Designing a nanobody against a DUF2442 domain-containing protein

The target is a DUF2442 domain-containing protein from Pseudomonadota, or one domain of it: MEKILNIKPLEDYLIAVETSSVTGVFDVKPYLNFNVFKALKNKGYFNSVVATKYGIEWQNGQDFSSDTIIFDIKNQ

The starting binder is a nanobody of 122 residues: QVQLVESGGGLVQPGGSLRLSCAASGFISDILYMGWYRQAPGKQRELVARFFGDDYTKYADSVKGRFTISGDNAKNTVYLQMNSLKPEDTAVYYCNAMVYEGNRPFSDRLYWGQGTQVTVSS

Modelled complex:
């Protein structure tokens, strides 16, 4: 798994992501209709996202691995 | 824990059609999306089409208007109807699925099928 170097939450449920191989924008909108991700619709909570070594996470347990993020950036 | 099985590949003449199927089996939690990717010899694997569970659909520009992805949520199956096939569509076609399993450190898991060969040759 590639390391997450930097993230920045953006408008419209987008997250700017930098990894060792990819810099791009991860779009969270398609995931918001699933029950586990509905809390992310609150923009204050969405903006609380933090990077981990190999992914991103929110306080109440939502997470995405760097593999998913990179895959989505390359195929959005 | 999830297995993806592709079918429907083969040899076809230019202008022909094929229908690919991919069925997910095993212990299946929430499937967030399924999709089709392809890899031609000497090239990187590329997106063909992606199907989210709410019928949200994305296509590669090179296949728009010719390929149609569809799903049967009751069967955890995705289909790729490929029409007006061209020699440049020749590749191994891979199914994938993003599953949200709830297990840490990451709850998301990406599964791939074994691939099915599609050859378009006159």
């Amino acid at each position: 798994m590639e390391k997450i170097l930097n993230i920045k939450p953006l408008e419209d449920y987008l997250i700017a992501v930098e990894t060792s191989s990819v810099t791009g924008v991860f779009d969270v909108k398609p995931y918001l209709n699933f029950n586990v991700f509905k809390a992310l619709k609150n923009k204050g909570y969405f903006n609380s996202v933090v990077a981990t070594k190999y992914g991103i996470e929110w306080q109440n347990g939502q997470d995405f691995s760097s593999d998913t993020i990179i895959f989505d950036i390359k195929n959005q | 824990q999830v297995q993806l099985v592709e079918s429907g590949g083969g040899l076809v003449q230019p202008g022909g059609s094929l229908r690919l199927s991919c069925a997910a089996s095993g212990f299946i939690s929430d499937i967030l999306y399924m999709g089709w990717y392809r890899q031609a010899p000497g090239k990187q694997r590329e997106l063909v089409a992606r199907f989210f569970g709410d019928d949200y659909t994305k296509y590669a520009d090179s296949v728009k208007g010719r390929f149609t992805i569809s799903g049967d949520n009751a069967k955890n199956t995705v289909y790729l109807q490929m029409n007006s096939l061209k020699p440049e569509d020749t590749a191994v076609y891979y199914c994938n699925a993003m599953v949200y399993e709830g297990n840490r450190p990451f709850s998301d898991r990406l599964y791939w099928g074994q691939g099915t060969q599609v050859t378009v040759s006159s």

Numbering is sequential along each chain and follows no antibody scheme. On the target, the site spans an aromatic patch (Tyr31, Phe34, Phe37), a strand from Gly61 to Ser65, and a helix bearing Thr68, Phe71 and Asp72. The binder's CDR1 and CDR2 loops meet the patch, CDR3 lies along the strand, and both loop and framework residues touch the helix.

None of these binders has been made or tested, so all structures and binding effects are predictions. Each trial is compared with the parent sequence, the best design up to that point, and only improvements are carried forward.

In trial 1, grafting L32N and Y33M onto the parent sequence loosens its predicted grip on the target. In CDR1, Leu32 rests against the aromatic patch, while Tyr33 touches target Tyr31 and Phe71 and hydrogen-bonds to Asp72. Asparagine is polar and methionine lacks the hydroxyl, so either could be responsible. The variant has no reliable modelled pose.

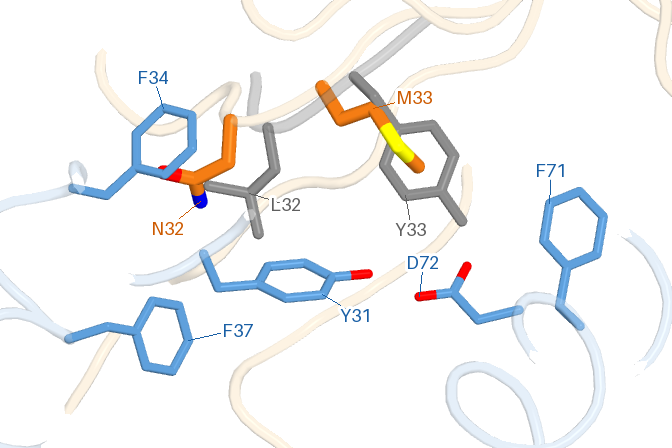
L32N and Y33M, with old side chains gray, new ones orange, and target Tyr31, Phe34, Phe37, Phe71 and Asp72 blue. Only one of the repeated predictions is pictured each time, with dashes for its possible hydrogen bonds; the text goes by what most predictions agree on, which may be fewer bonds.

For the R50I variant of trial 2, the computed strength of binding stays about the same. Arg50 in CDR2 forms a salt bridge with target Asp72, whereas isoleucine makes no lasting contact. The bridge appears to contribute little, but with no improvement the parent sequence keeps Arg50.

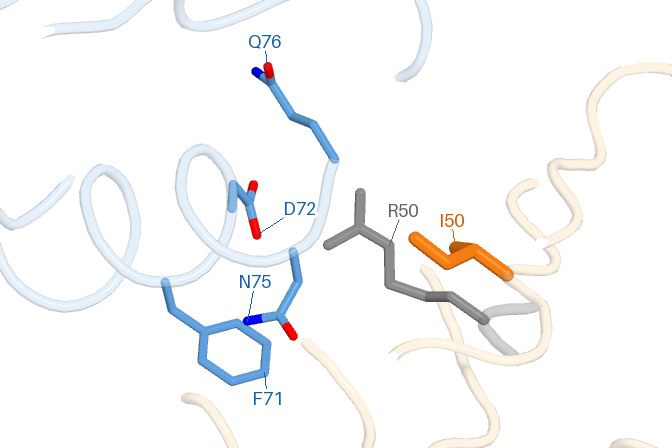
R50I near target Phe71, Asp72 and Asn75.

In trial 3 the binder is changed by L32D, and predicted binding is impaired. The variant cannot be placed with confidence. This substitution isolates position 32, and suggests that the target's aromatic patch accepts leucine much more readily than a carboxylate, which is costly to remove from water.

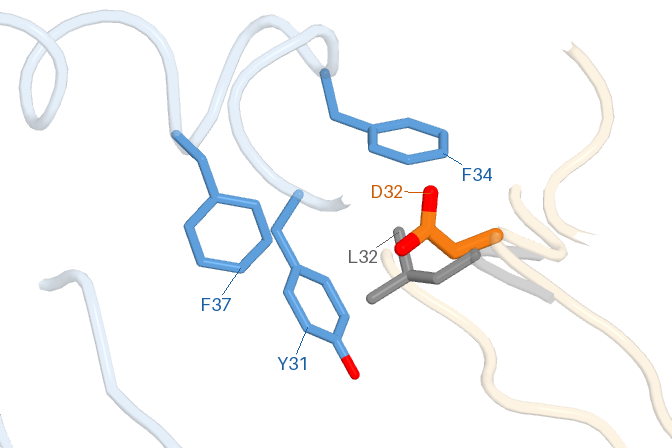
L32D, laid onto the earlier pose beside target Tyr31, Phe34 and Phe37.

Following M98S in trial 4, the target is expected to be bound less well. Met98 in CDR3 lies against target Thr68, and with serine the pose becomes uncertain. A short polar side chain probably leaves unfilled the space that methionine occupies.

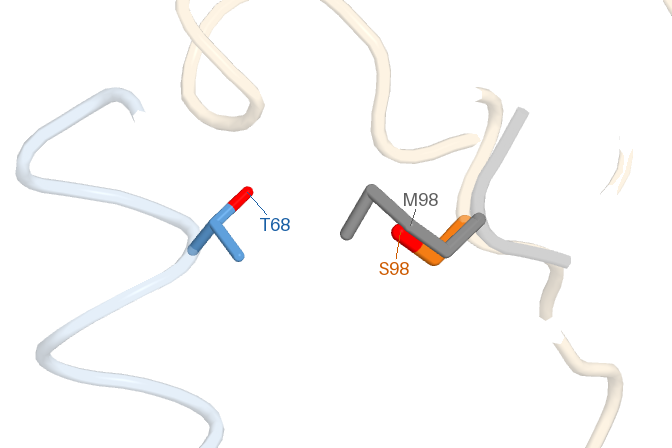
M98S, laid onto the earlier pose beside target Thr68.

The D55E variant of trial 5 gains predicted affinity. Neither acid at this CDR2 position holds a steady contact with the target, although nearby binder Phe52 now reaches target Phe34. The loop may settle differently, but direct contacts do not explain the gain. Glu55 enters the parent sequence.

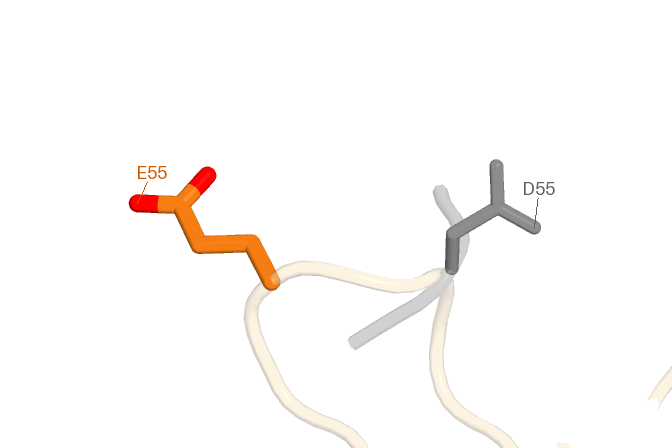
D55E, with no target residue close enough to be drawn.

In trial 6, the computed verdict on L32V, Y100F and S107D is greatly reduced binding, with no dependable pose. Valine has less reach toward the aromatic patch than leucine. In CDR3, Tyr100 and Ser107 both hydrogen-bond to target Asp63; phenylalanine removes a hydroxyl, and aspartate would set one negative charge beside another. The loss cannot be divided among the three.

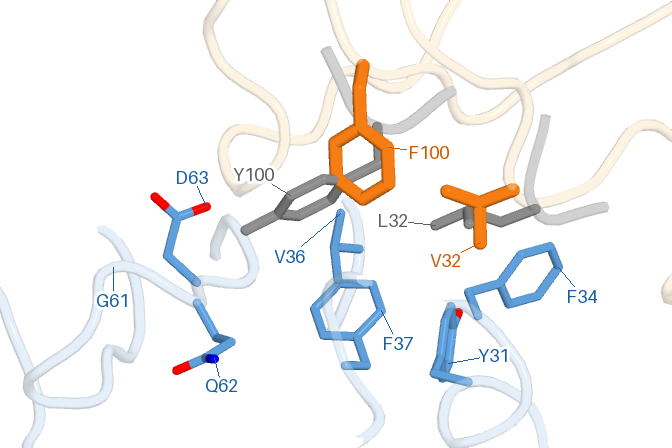
Y100F and L32V with target Tyr31, Phe34, Val36, Phe37 and Asp63.

In trial 7, grafting Y100S, P105A and F106M onto the parent sequence greatly loosens its modelled grip. In the parent, Tyr100 covers target Val36 and Phe37, Pro105 grazes target Asp63, and Phe106 fits among target Met1, Tyr54, Gly55, Phe64 and Ser65. Removing two aromatic rings and a rigid proline may cost CDR3 both packing and shape, though the variant's pose is too uncertain to show this.

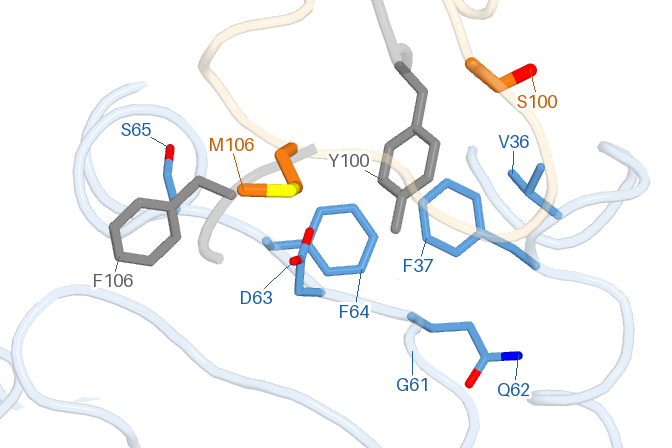
F106M and Y100S with target Val36, Phe37 and Gly61 through Ser65.

For the variant of trial 8, with N96H and M98L in CDR3, predicted binding grows stronger. His96 leans on target Phe71, which asparagine only brushes. Leu98 retains the contact with target Thr68 and adds Tyr31, plausibly joining helix and patch with one hydrophobic side chain. Elsewhere, binder Tyr37 gains a hydrogen bond to target Asn75 and binder Leu110 meets target Asp67, while binder Phe52 leaves target Phe34. Both substitutions are kept, their separate effects unknown.

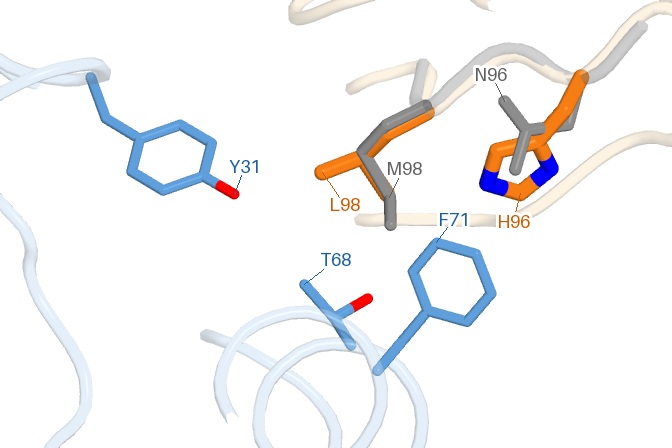
M98L and N96H with target Tyr31, Thr68 and Phe71.

In trial 9 the binder is changed by L32S, Y33W and Y100D, and severe impairment is predicted. No trustworthy pose emerges. Serine and aspartate replace side chains that cover the target's aromatic patch and Val36, while bulky tryptophan lacks the hydroxyl suited to target Asp72. Any of these could contribute.

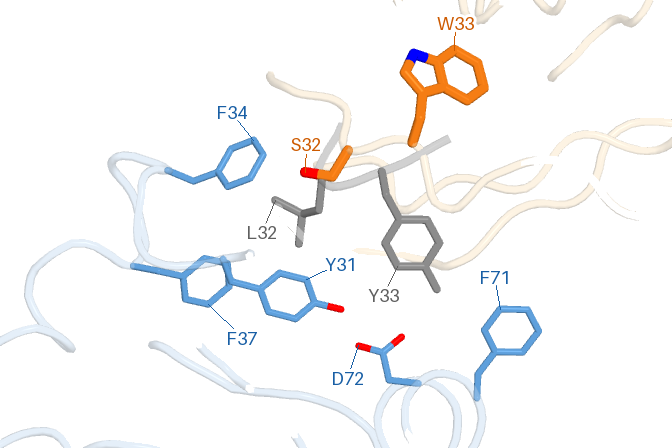
L32S and Y33W, laid onto the earlier pose beside target Tyr31, Phe34, Phe37, Phe71 and Asp72.

Following F106L and D108T in trial 10, the target is expected to be bound more weakly. Leu106 still touches target Met1, Tyr54 and Ser65 but covers less of the strand. Asp108, despite lying near target Asp63, hydrogen-bonds to the hydroxyls of target Ser65 and Thr68, and threonine gives up those bonds for ones involving backbone. Binder Tyr100, Ser107 and Leu110 also lose contacts, suggesting a disturbance along CDR3.

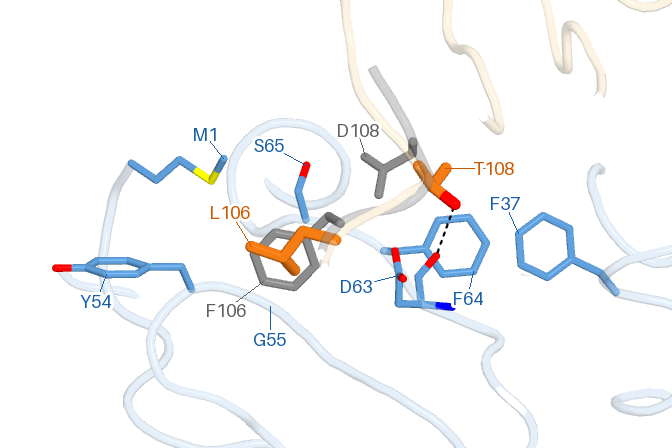
F106L and D108T with target Met1, Tyr54 and Asp63 through Ser65.

The F106I variant of trial 11 roughly keeps its predicted affinity and is not adopted. Isoleucine touches only target Met1. Binder Tyr100 gains a hydrogen bond to the backbone of target Asp63, and binder Tyr37 loses its bond to target Asn75. The ring's broad packing thus seems dispensable, which casts suspicion on D108T in trial 10, although leucine and isoleucine need not behave alike.

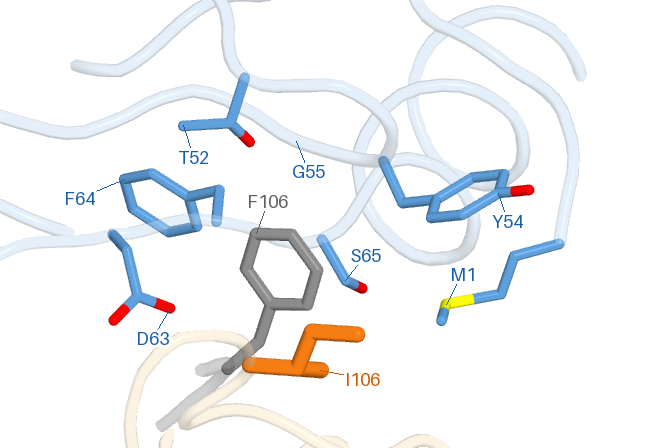
F106I with target Met1, Tyr54 and Asp63 through Ser65.

In trial 12, the computed verdict on I31R is sharply reduced binding. Ile31 in CDR1 only skims target Phe34, whereas arginine lies against Asn33 and Phe34 and hydrogen-bonds to the Asn33 backbone. Binder Asp30 also engages target Asn35. However, binder Leu32 loses the whole aromatic patch, and the new contacts apparently cannot repay that loss.

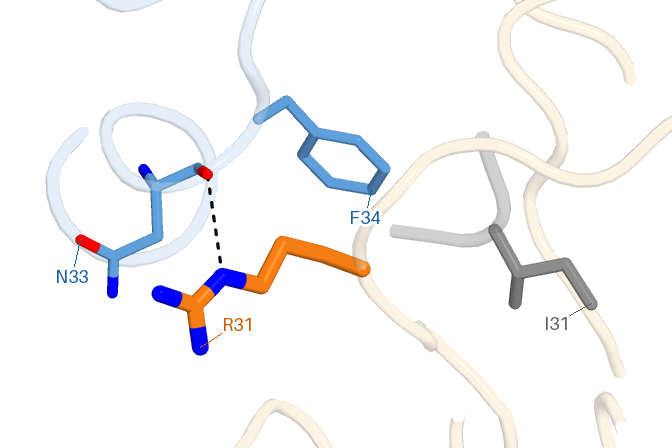
I31R with target Asn33 and Phe34.

In trial 13, grafting D30L and L110I onto the parent sequence tightens its predicted grip. In CDR1, Asp30 scarcely reaches target Val36, but leucine settles against target Phe34, which binder Phe52 also regains. In CDR3, position 110 shifts from target Asp67 to Phe71. Both substitutions pair an aliphatic side chain with an aromatic ring, a likely reason for their joint benefit, and both are kept.

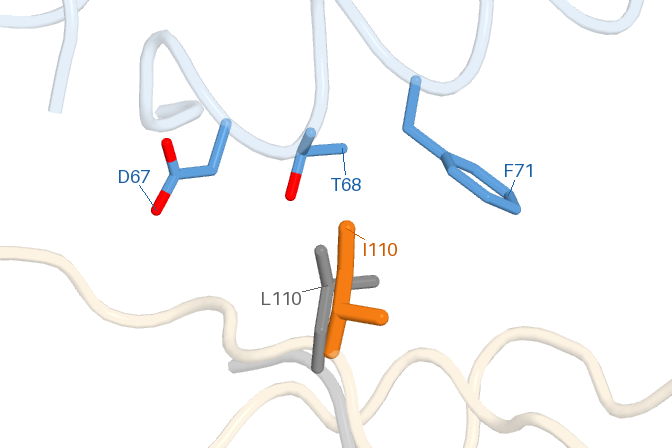
L110I with target Asp67, Thr68 and Phe71.

In trial 14 the binder is changed by L32S, F52V and E55R, and modelled binding is heavily impaired. The pose is unresolved. Leu32 and Phe52 both cover the aromatic patch, so smaller replacements probably expose it. The charge reversal at position 55, at the fringe of the site near target Asn33, may also matter.

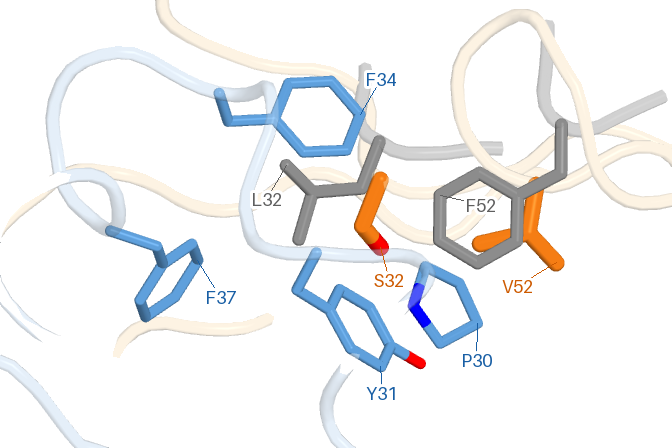
F52V and L32S with target Pro30, Tyr31, Phe34 and Phe37.

Following H96N in trial 15, the target is expected to be bound better, and the parent sequence reverts to Asn96. Asparagine makes less contact with target Phe71 than histidine does, so the contacts do not explain the result. It hints that M98L supplies the gain in trial 8, though the background has since changed.

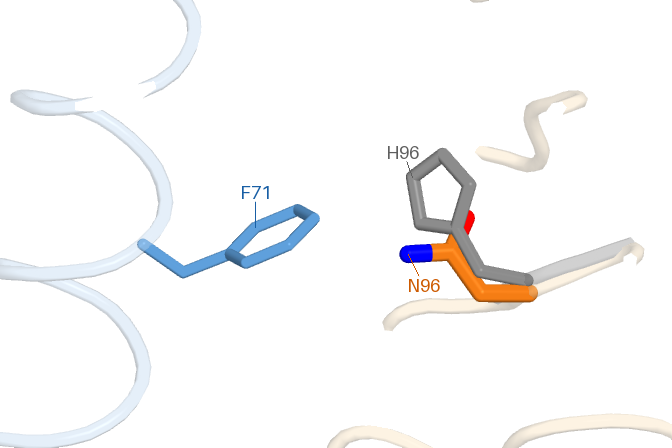
H96N with target Phe71.

The F52V variant of trial 16 loses predicted affinity. Valine still meets target Pro30 and Tyr31 but falls short of Phe34, and binder Phe106 loses some packing on the strand. A new hydrogen bond from binder Glu55 to target Asn33 does not compensate. The longer reach of phenylalanine seems useful here.

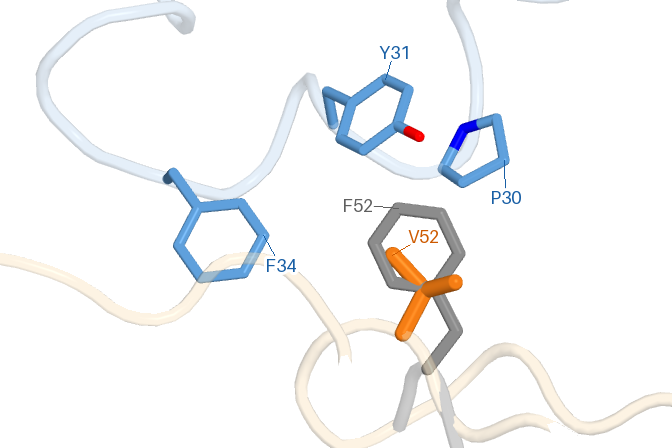
F52V with target Pro30, Tyr31 and Phe34.

In trial 17, the computed verdict on D54E, Y100R and F106I is improved binding, and all three are kept. Position 54 in CDR2 has no stable contact before or after. Arg100 gives up target Phe37 but retains Val36, hydrogen-bonds to the Gly61 backbone, and forms a salt bridge with Asp63 in place of tyrosine's hydrogen bonds. Ile106 keeps only target Met1 and Ser65, and binder Asp108 no longer sits close to target Asp63 or against Phe64. Better charge pairing is a plausible cause, but Y100R is not tested alone.

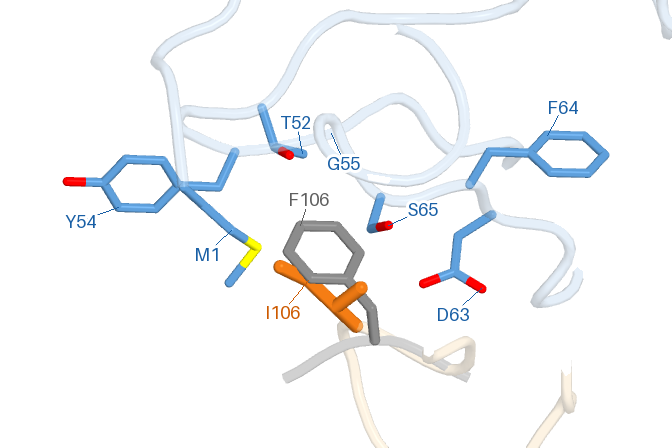
F106I with target Met1, Tyr54 and Asp63 through Ser65.

The best design carries D30L, D54E, D55E, M98L, Y100R, F106I and L110I. Its interface is confidently modelled, and it is predicted to bind far better than the starting binder: QVQLVESGGGLVQPGGSLRLSCAASGFISLILYMGWYRQAPGKQRELVARFFGEEYTKYADSVKGRFTISGDNAKNTVYLQMNSLKPEDTAVYYCNALVREGNRPISDRIYWGQGTQVTVSS

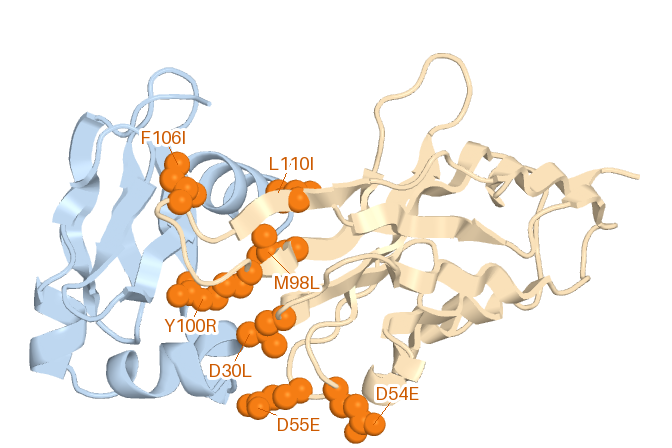
The final complex, with the target pale blue, the binder pale orange, and side chains that differ from the start as orange spheres.

The predictions favor hydrophobic cover for the target's aromatic patch, supplied by binder Leu32 and Phe52 with Leu30 and Leu98 alongside. Against target Phe71, the favored design presents Tyr33, Tyr37, Ile110 and Trp112. Along the strand it uses polar partners: binder Arg100 and Ser107 for target Asp63, and binder Asp108 for target Ser65 and Thr68. Binder position 106 accepts phenylalanine or isoleucine, and the Arg50 salt bridge appears optional.

In the binder, the predictions disfavor small polar or acidic residues at 32, serine at 98, valine at 52 and arginine at 31. Added acids at 100 or 107 are also suspect, though they appear only alongside other substitutions. New contacts at the rim seem a poor exchange if they draw Leu32 off the aromatic patch.